Antibody variants against a MarR family regulator

The starting design is an antibody Fv that has no well-defined placement on its target, a MarR family DNA-binding transcriptional regulator from Cytophagales. All structures and binding changes described here are computational predictions, not observations.

Target sequence: MPKEEFNPLALKEQICFPIYATSRLITRLYQPLLDEIGLTYTQYLVMMVLWENDNQKVTEIGNRLFLNTNTLTPLLNKLIQKKLISKQRDESDERAFIVTLSEEGKAMKTSAECIPEKLAQSVDIPLEEVALVKSAMWKFLNSVRD

Starting design: VH: QVQLQESGPGLVKPSETLSLTCTVSGFSPSTSATHWVRQAPGKGLEWLGVIILAEPTYYNTPFTSRLTISVDTSKNQFSLKLSSVTAADTAVYYCARSDSGAMHHWGQGTLVTVSS VL: EIVLTQSPDFQSVTPKEKVTITCRASQSVFKYLHWYQQKPDQSPKLLIKHATESASGIPSRFSGSGSGTDFTLTINSLEAEDAATYYCQQSNGQHFTFGQGTKLEIK

Predicted structure:
Amino acid sequence: MPKEEFNPLALKEQICFPIYATSRLITRLYQPLLDEIGLTYTQYLVMMVLWENDNQKVTEIGNRLFLNTNTLTPLLNKLIQKKLISKQRDESDERAFIVTLSEEGKAMKTSAECIPEKLAQSVDIPLEEVALVKSAMWKFLNSVRD
Amino acid sequence: QVQLQESGPGLVKPSETLSLTCTVSGFSPSTSATHWVRQAPGKGLEWLGVIILAEPTYYNTPFTSRLTISVDTSKNQFSLKLSSVTAADTAVYYCARSDSGAMHHWGQGTLVTVSS
Amino acid sequence: EIVLTQSPDFQSVTPKEKVTITCRASQSVFKYLHWYQQKPDQSPKLLIKHATESASGIPSRFSGSGSGTDFTLTINSLEAEDAATYYCQQSNGQHFTFGQGTKLEIK
């Protein structure tokens, strides 16, 4: 006689695993699009933050991306090597560093503008369902941050 | 039942801003996607943009600099503003509600003429 | 931009005949292709959603087929009230588009 026991450790019963797997698989979908502009996904995230508002503190970028300084610094160094950004000490706060887009970094925004739509077109899910997932994920993020 | 009704001025002068309102009933803006679609006289349908779950909005690329779609959820009203209009913007304007990308419900449409 | 190309642009047909209208997408839209009927001075009316699913209240003579890039609307045994313009519309991604339309007239 089958007694269907709920297994709280079954992989398919976990909400966190779909979140983790989706993050990894979406990043993989980005790769061919981002290769055309020479960025990894996390480098692309830094650029998107700066394209919204240039001249930000390293700590502000980190807060926007949920990254600590130790993780963010290597990303910034790679972007500096690509001549897309510069980093300078803040004249008004010697403990702070300011990140600024180069002219090449500013110009790259135009090349990147098509990437979100190309990604959206590659996934077999209706736009309304994507919007619901986005709303739910931001609620989750806001509940666990800090 | 679900109803949508467009309203606004029928005549707009060139270079001014076209402003339309879509009043809805029978559904909540926060649970639906609402579109603006237009049709020039004798021409086909042209998608203008969408607002989803009261936010976010997506616009057809040629309109991104001129078009604003917004919602007032307390009034169940959607708004369209199209700036710097020309005679090419003369059309019947529809609002429509979609579910999974298919536009099930349409307003009756309102003709807007852009003329001096 | 995903371009939808309908064929034919115009067709004059005899009642009770079978009518086929095609829609080709410039890239895959999966199943996210919908069909609308529009009569003069009226709002569009949804006929078929998601390539093959009839909308509520649509006569069974209307059917849709296809996926990916090639889609077909079929009207079996055309009736006089079917004289209208027919549009396909795709909803893949963040930007929707309509086909240019197919006008059907009754002989």
């Amino acid at each position: 006689m089958p007694k269907e026991e709920f297994n709280p450790l079954a992989l398919k019963e976990q909400i966190c695993f779909p979140i983790y797997a989706t993050s990894r698989l979406i990043t993989r979908l980005y790769q061919p699009l981002l290769d055309e502009i020479g960025l990894t996904y996390t480098q692309y995230l830094v650029m998107m933050v700066l394209w919204e508002n240039d001249n930000q503190k390293v700590t502000e970028i980190g807060n926007r991306l949920f990254l600590n300084t130790n993780t963010l610094t290597p990303l910034l160094n790679k972007l500096i090597q690509k001549k897309l950004i510069s980093k300078q000490r803040d004249e008004s706060d010697e403990r702070a560093f300011i990140v600024t887009l180069s002219e090449e970094g500013k110009a790259m925004k135009t090349s990147a503008e098509c990437i979100p739509e190309k990604l959206a077109q590659s996934v077999d899910i209706p736009l309304e369902e994507v919007a619901l997932v986005k709303s739910a994920m931001w609620k989750f993020l806001n509940s666990v941050r800090d | 039942q679900v109803q949508l009704q467009e309203s606004g001025p029928g005549l707009v002068k060139p270079s001014e801003t076209l402003s339309l309102t879509c009043t809805v009933s029978g559904f909540s803006p926060s649970t639906s996607a609402t579109h603006w679609v237009r049709q020039a006289p004798g021409k086909g349908l042209e998608w203008l943009g969408v607002i989803i779950l009261a936010e976010p909005t997506y616009y057809n690329t040629p309109f991104t600099s001129r078009l604003t779609i917004s919602v007032d959820t307390s009034k169940n009203q959607f708004s369209l503003k199209l700036s710097s209009v020309t005679a090419a913007d003369t059309a019947v304007y529809y609002c429509a509600r979609s579910d999974s990308g298919a536009m099930h419900h349409w307003g009756q449409g309102t003709l807007v003429t852009v003329s001096s | 931009e995903i371009v939808l190309t309908q064929s034919p642009d115009f067709q004059s047909v005899t009642p009770k005949e079978k009518v086929t209208i095609t829609c080709r997408a410039s890239q895959s839209v999966f199943k996210y292709l919908h069909w609308y009927q529009q009569k003069p001075d009226q709002s569009p009316k949804l006929l078929i959603k998601h390539a093959t699913e009839s909308a509520s209240g649509i006569p069974s003579r209307f059917s849709g087929s296809g996926s990916g890039t090639d889609f077909t609307l079929t009207i079996n045994s055309l009736e006089a009230e079917d004289a209208a313009t027919y549009y396909c519309q795709q909803s893949n991604g963040q930007h929707f588009t309509f086909g240019q339309g197919t006008k059907l007239e009754i002989k």

Numbering runs sequentially along each chain. Antibody residues are marked VH or VL, and unmarked residues belong to the target.

Design 1. VL Tyr32Lys changes a CDR-L1 residue whose contacts cannot be assigned in the unsettled starting complex. Predicted affinity rises, and this becomes the working design. The lysine hydrogen-bonds to the backbone of Val123 and Ile125 and lies against Asp124 and Ile125. Its flexible, positive side chain probably suits the exposed carbonyls of this acidic target loop.

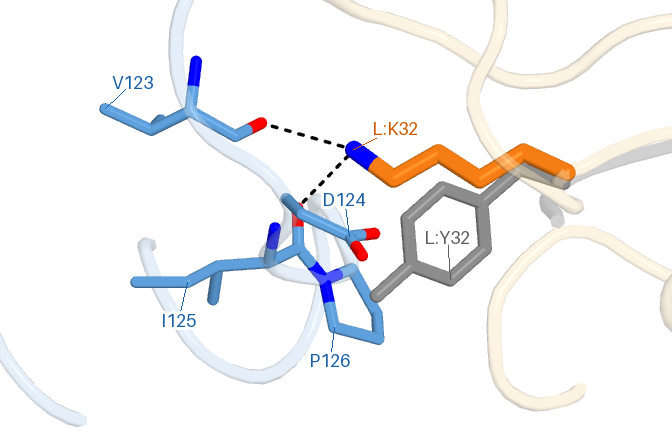
VL Tyr32Lys beside Val123 to Pro126, with the old side chain gray, the new one orange and target residues blue. These views use one predicted model apiece and draw its polar contacts as dashes; a bond that most other predictions lack is treated as absent in the text.

Design 2. VH Tyr58Phe comes with VL Phe30Leu, Gly93Arg and His95Phe. VH Tyr58 rests on Leu127, VL Phe30 covers Val123 and Asp124, VL Gly93 grazes the target, and VL His95 hydrogen-bonds to Glu117. Predicted affinity falls sharply. No reliable placement remains, so neither the new contacts nor the mutation responsible can be identified.

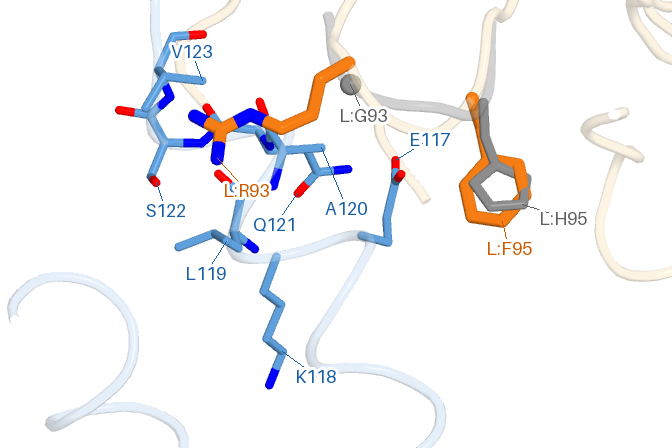
VL Gly93Arg and His95Phe near Glu117 to Val123, overlaid on the earlier pose.

Design 3. VL Gln94Leu replaces a CDR-L3 glutamine that contacts Glu117 and Ala120 and bonds to Glu117 through its own backbone. This design is predicted to bind far worse, and its position is uncertain. A purely hydrophobic side chain may be a poor neighbor for the charged glutamate.

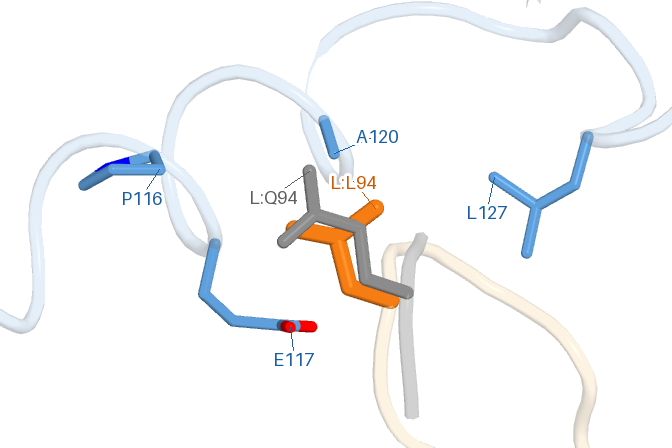
VL Gln94Leu with Pro116, Glu117, Ala120 and Leu127.

Design 4. VH Gly101Tyr alters CDR-H3 where the glycine backbone hydrogen-bonds to Glu128. Predicted affinity is much lower, with no settled pose. The ring may not fit, or the loop may need a conformation that glycine adopts more easily.

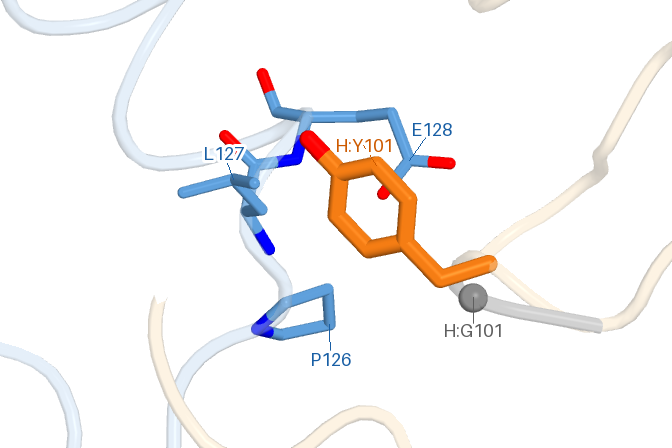
VH Gly101Tyr near Pro126, Leu127 and Glu128, overlaid on the earlier pose.

Design 5. VL Gly93Val adds a side chain where glycine only brushes Glu117, Ala120, Gln121 and Leu127. Predicted affinity falls steeply, and the Fv no longer docks convincingly. Light contact need not mean spare room: branched valine could crowd the target helix or distort CDR-L3.

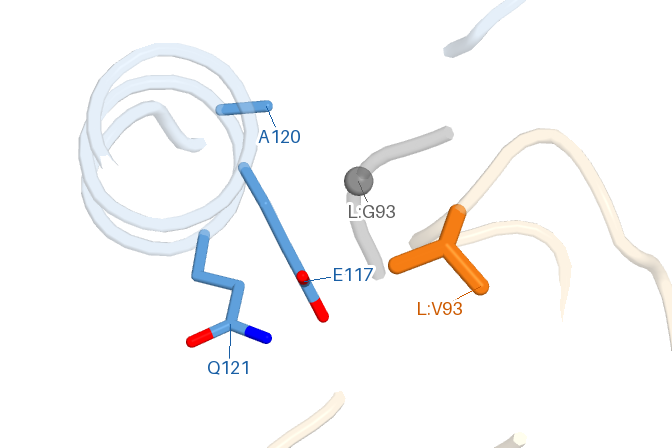
VL Gly93Val with Glu117, Ala120 and Gln121.

Design 6. VH Ile52Arg replaces a CDR-H2 residue lying against Leu127 and Glu128. The result is a far lower predicted affinity and no dependable pose. Although arginine could in principle pair with Glu128, compact hydrophobic packing seems to matter more here.

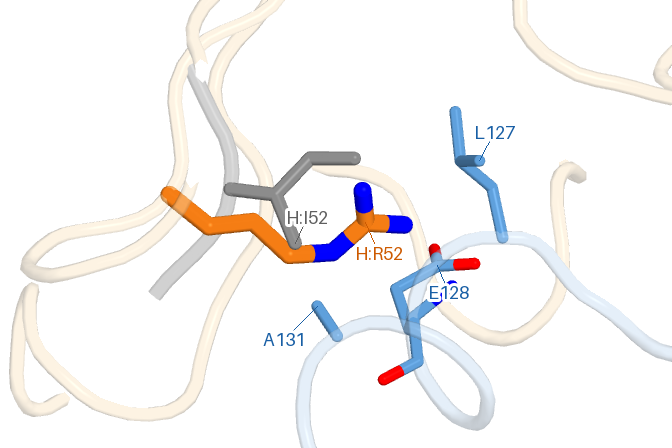
VH Ile52Arg near Leu127, Glu128 and Ala131, overlaid on the earlier pose.

Design 7. VH Ser98Lys exchanges a serine that hydrogen-bonds to Glu128. The variant is predicted to bind much worse and cannot be placed reliably. Lysine complements the charge but is probably too long for a site that accommodates a short hydroxyl side chain.

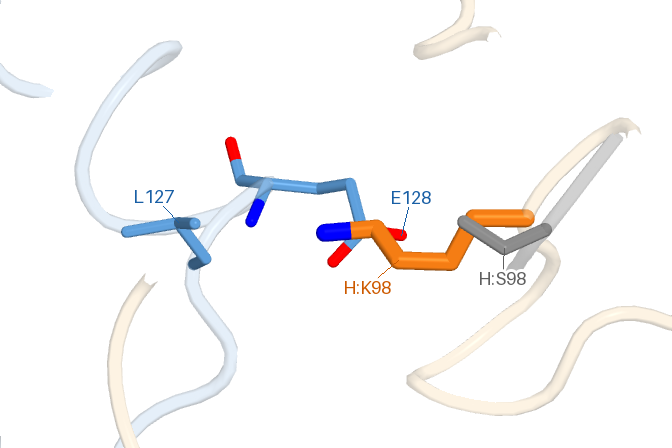
VH Ser98Lys near Leu127 and Glu128, overlaid on the earlier pose.

Design 8. VH Leu53Tyr and Ser98Asp join VL Phe30Leu and His95Tyr. The original VH residues contact Ala131, Leu132 and Glu128, and the VL pair contacts Val123, Asp124 and Glu117. Predicted affinity is far lower, and the interface is unresolved. Aspartate beside Glu128 could be repulsive, but its effect cannot be separated from the others.

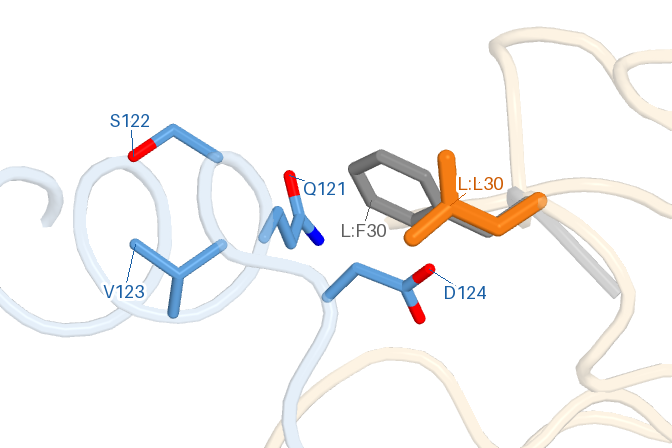
VL Phe30Leu near Gln121 to Asp124, overlaid on the earlier pose.

Design 9. VH Ser100Trp is paired with VL Phe96Ser. The serine sits against Pro126 and bonds through its backbone to Glu128, while the phenylalanine just reaches Leu127. Predicted affinity falls a long way, leaving no clear pose. Tryptophan may be too bulky, or removing the phenylalanine may undermine the neighboring antibody loops.

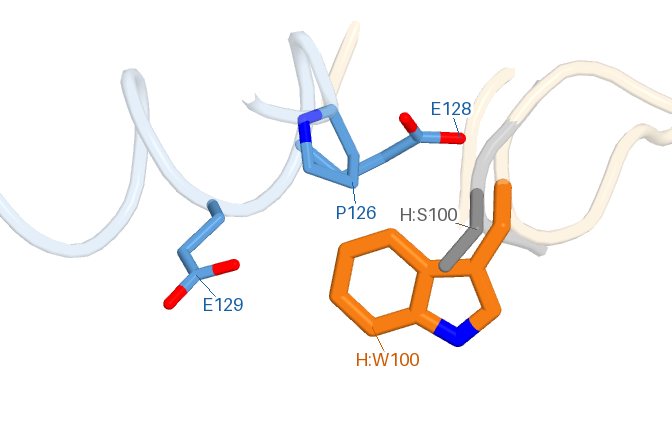
VH Ser100Trp with Pro126, Glu128 and Glu129.

Design 10. VH Tyr58Phe and Asp99Arg accompany VL Gly93Tyr and Gln94Met. VH Tyr58 meets Leu127, VH Asp99 skims Glu128, and the two VL residues face the helix around Glu117 and Ala120. The combination is predicted to bind far worse, without a trustworthy placement. Losing VL Gly93 is a plausible cause, given design 5, though any of the mutations could contribute.

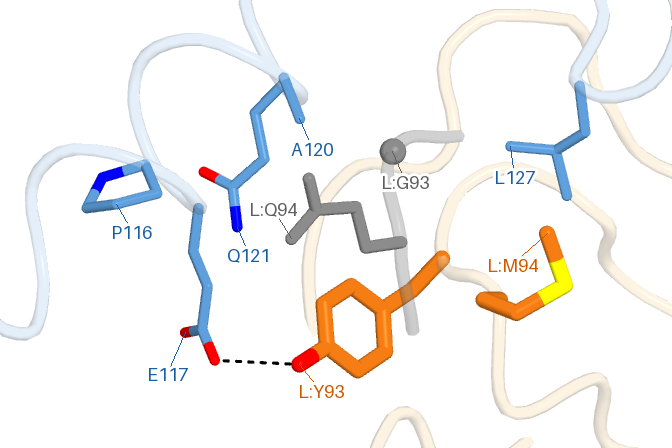
VL Gln94Met and Gly93Tyr with Pro116, Glu117, Ala120, Gln121 and Leu127.

Design 11. VH Tyr58Leu and Ser100Gly are combined with VL Phe30Pro and Asn92Gln. The old VH residues contact Pro126 to Glu128, VL Phe30 lies on Val123 and Asp124, and VL Asn92 hydrogen-bonds to the Gln121 backbone. Predicted affinity is much lower. With no firm pose to inspect, the loss of aromatic packing and altered loop flexibility are only possible explanations.

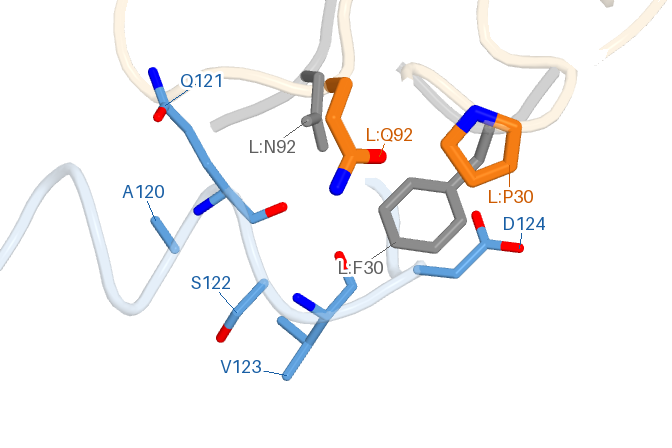
VL Phe30Pro and Asn92Gln near Ala120 to Asp124, overlaid on the earlier pose.

Design 12. VH Ser98Thr and VL Gln27Pro replace residues that hydrogen-bond to Glu128 and Gln121, respectively. Predicted affinity falls. Threonine keeps its bond, but proline only grazes Gln121, and Glu128 loses both its packing against VH Ile52 and its bond to the VH Ser100 backbone. The added methyl may disturb the fit around Glu128, although the proline could also be responsible.

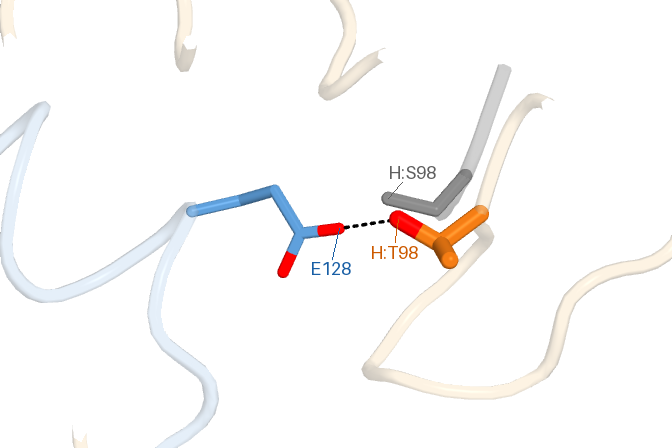
VH Ser98Thr with Glu128.

Design 13. VL Gln27Asn and His95Lys change side chains that hydrogen-bond to Gln121 and Glu117, respectively. Predicted affinity is higher, and both mutations enter the working design. Asparagine makes no lasting target contact, while lysine keeps the backbone bond and packing at Glu117 without the side-chain bond. These contacts do not explain the gain, though a positive charge near an acidic surface may help.

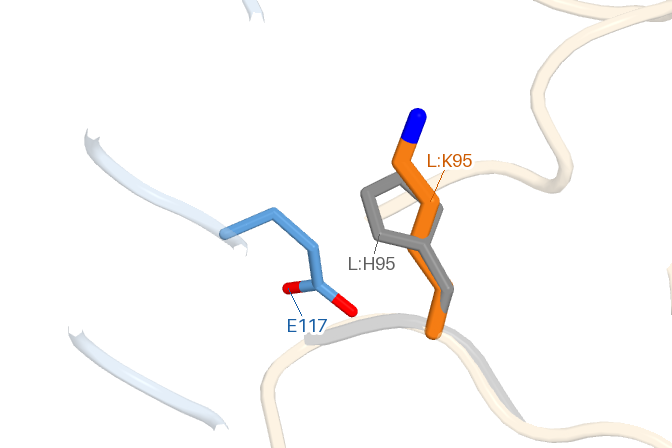
VL His95Lys with Glu117.

Design 14. VH Pro56Phe replaces a CDR-H2 proline that scarcely reaches Ala131 and Lys134. The design is predicted to bind better and is carried forward. The ring lies against Ala131, Lys134 and Ser135, probably covering helix surface that proline left open. Relative to design 13, VH Ser98 and VH Gly101 also gain hydrogen bonds to Glu128, and VH Asp99 no longer sits close to that like charge.

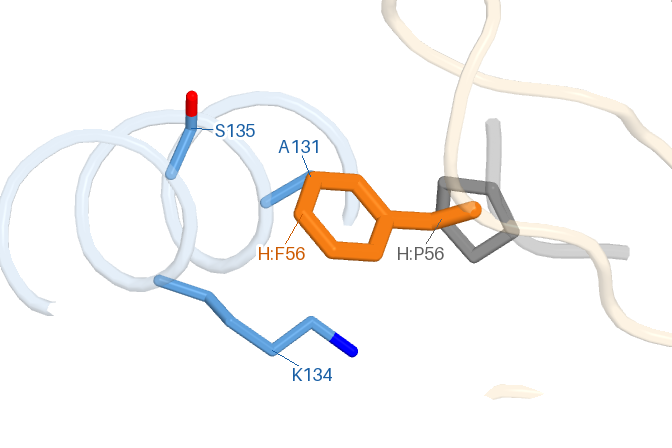
VH Pro56Phe with Ala131, Lys134 and Ser135.

Design 15. VH Thr34Val and Ser100Leu come with VL Asn27Gln and Ser91Thr. Of the old residues, only VH Ser100 steadily touches the target, at Pro126 and Glu128. Predicted affinity rises, making this the working design. Leucine keeps those contacts and adds Glu129, and the restored VL Gln27 bonds to Gln121. The other two make no steady contact, and VH Asp99 is again close to Glu128. The added packing and hydrogen bond may both help, but no mutation is isolated.

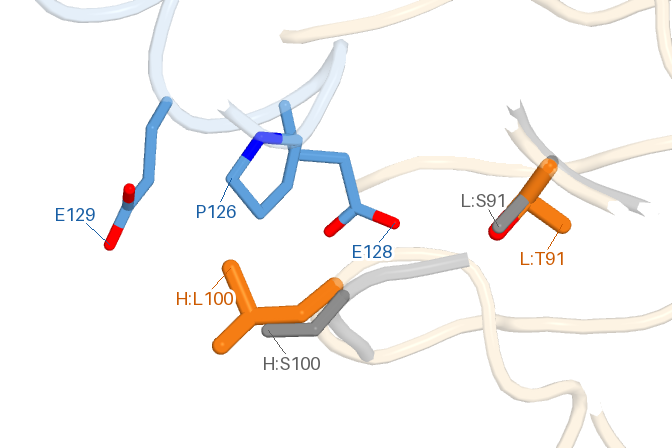
VH Ser100Leu and VL Ser91Thr with Pro126, Glu128 and Glu129.

Design 16. VL Gly93Gln replaces the glycine that skims Glu117, Ala120, Gln121 and Leu127. Predicted affinity is far lower. Glutamine makes only glancing contacts, while Gln121 loses its packing with VL Ile2 and VL Asn92 and its backbone bond to the latter. A new salt bridge between VL Lys32 and Asp124 does not compensate. As with valine, a side chain here probably disturbs how CDR-L3 meets the helix.

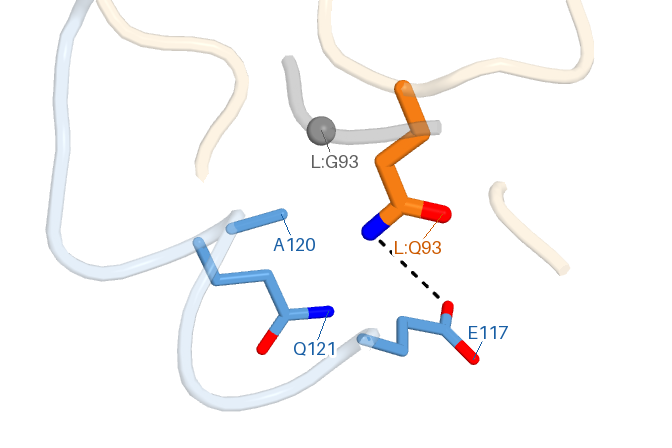
VL Gly93Gln with Glu117, Ala120 and Gln121.

Design 15 is the best overall, with a confidently modelled interface and far higher predicted affinity than the start. It carries VH Thr34Val, Pro56Phe and Ser100Leu, and VL Tyr32Lys, Ser91Thr and His95Lys.

Final design: VH: QVQLQESGPGLVKPSETLSLTCTVSGFSPSTSAVHWVRQAPGKGLEWLGVIILAEFTYYNTPFTSRLTISVDTSKNQFSLKLSSVTAADTAVYYCARSDLGAMHHWGQGTLVTVSS VL: EIVLTQSPDFQSVTPKEKVTITCRASQSVFKKLHWYQQKPDQSPKLLIKHATESASGIPSRFSGSGSGTDFTLTINSLEAEDAATYYCQQTNGQKFTFGQGTKLEIK

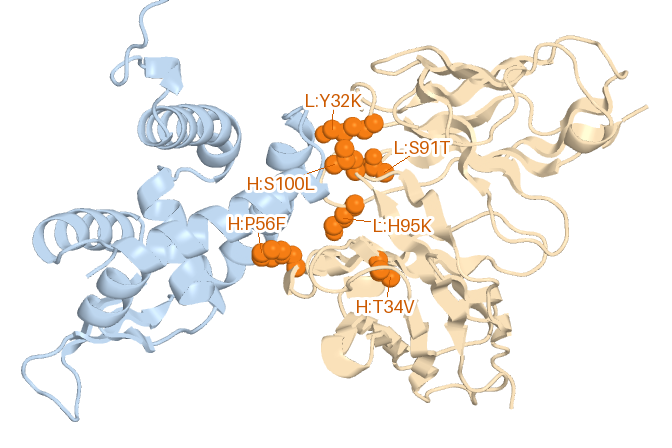
The final complex, with the target pale blue, the antibody pale orange and side chains that differ from the start as orange spheres.

The predictions favor a binder that spans two target helices and the loop between them. On the first helix, the backbones of VL Gln94 and VL Lys95 bond to Glu117, the amides of VL Gln27 and VL Asn92 hold Gln121, and VL Gly93 is best left without a side chain. The loop suits a positive hydrogen-bond donor, VL Lys32, beside the aromatic VL Phe30.

On the second helix, the predictions favor hydrophobic or aromatic packing from VH Ile52, Leu53, Phe56, Tyr58 and Leu100. Target Glu128 is held by the small hydroxyl of VH Ser98 and the backbones of VH Leu100 and VH Gly101. The predictions argue against enlarging VL Gly93 or VH Gly101, putting leucine at VL 94, or placing long positive side chains at VH 52 or VH 98 simply because a glutamate is nearby.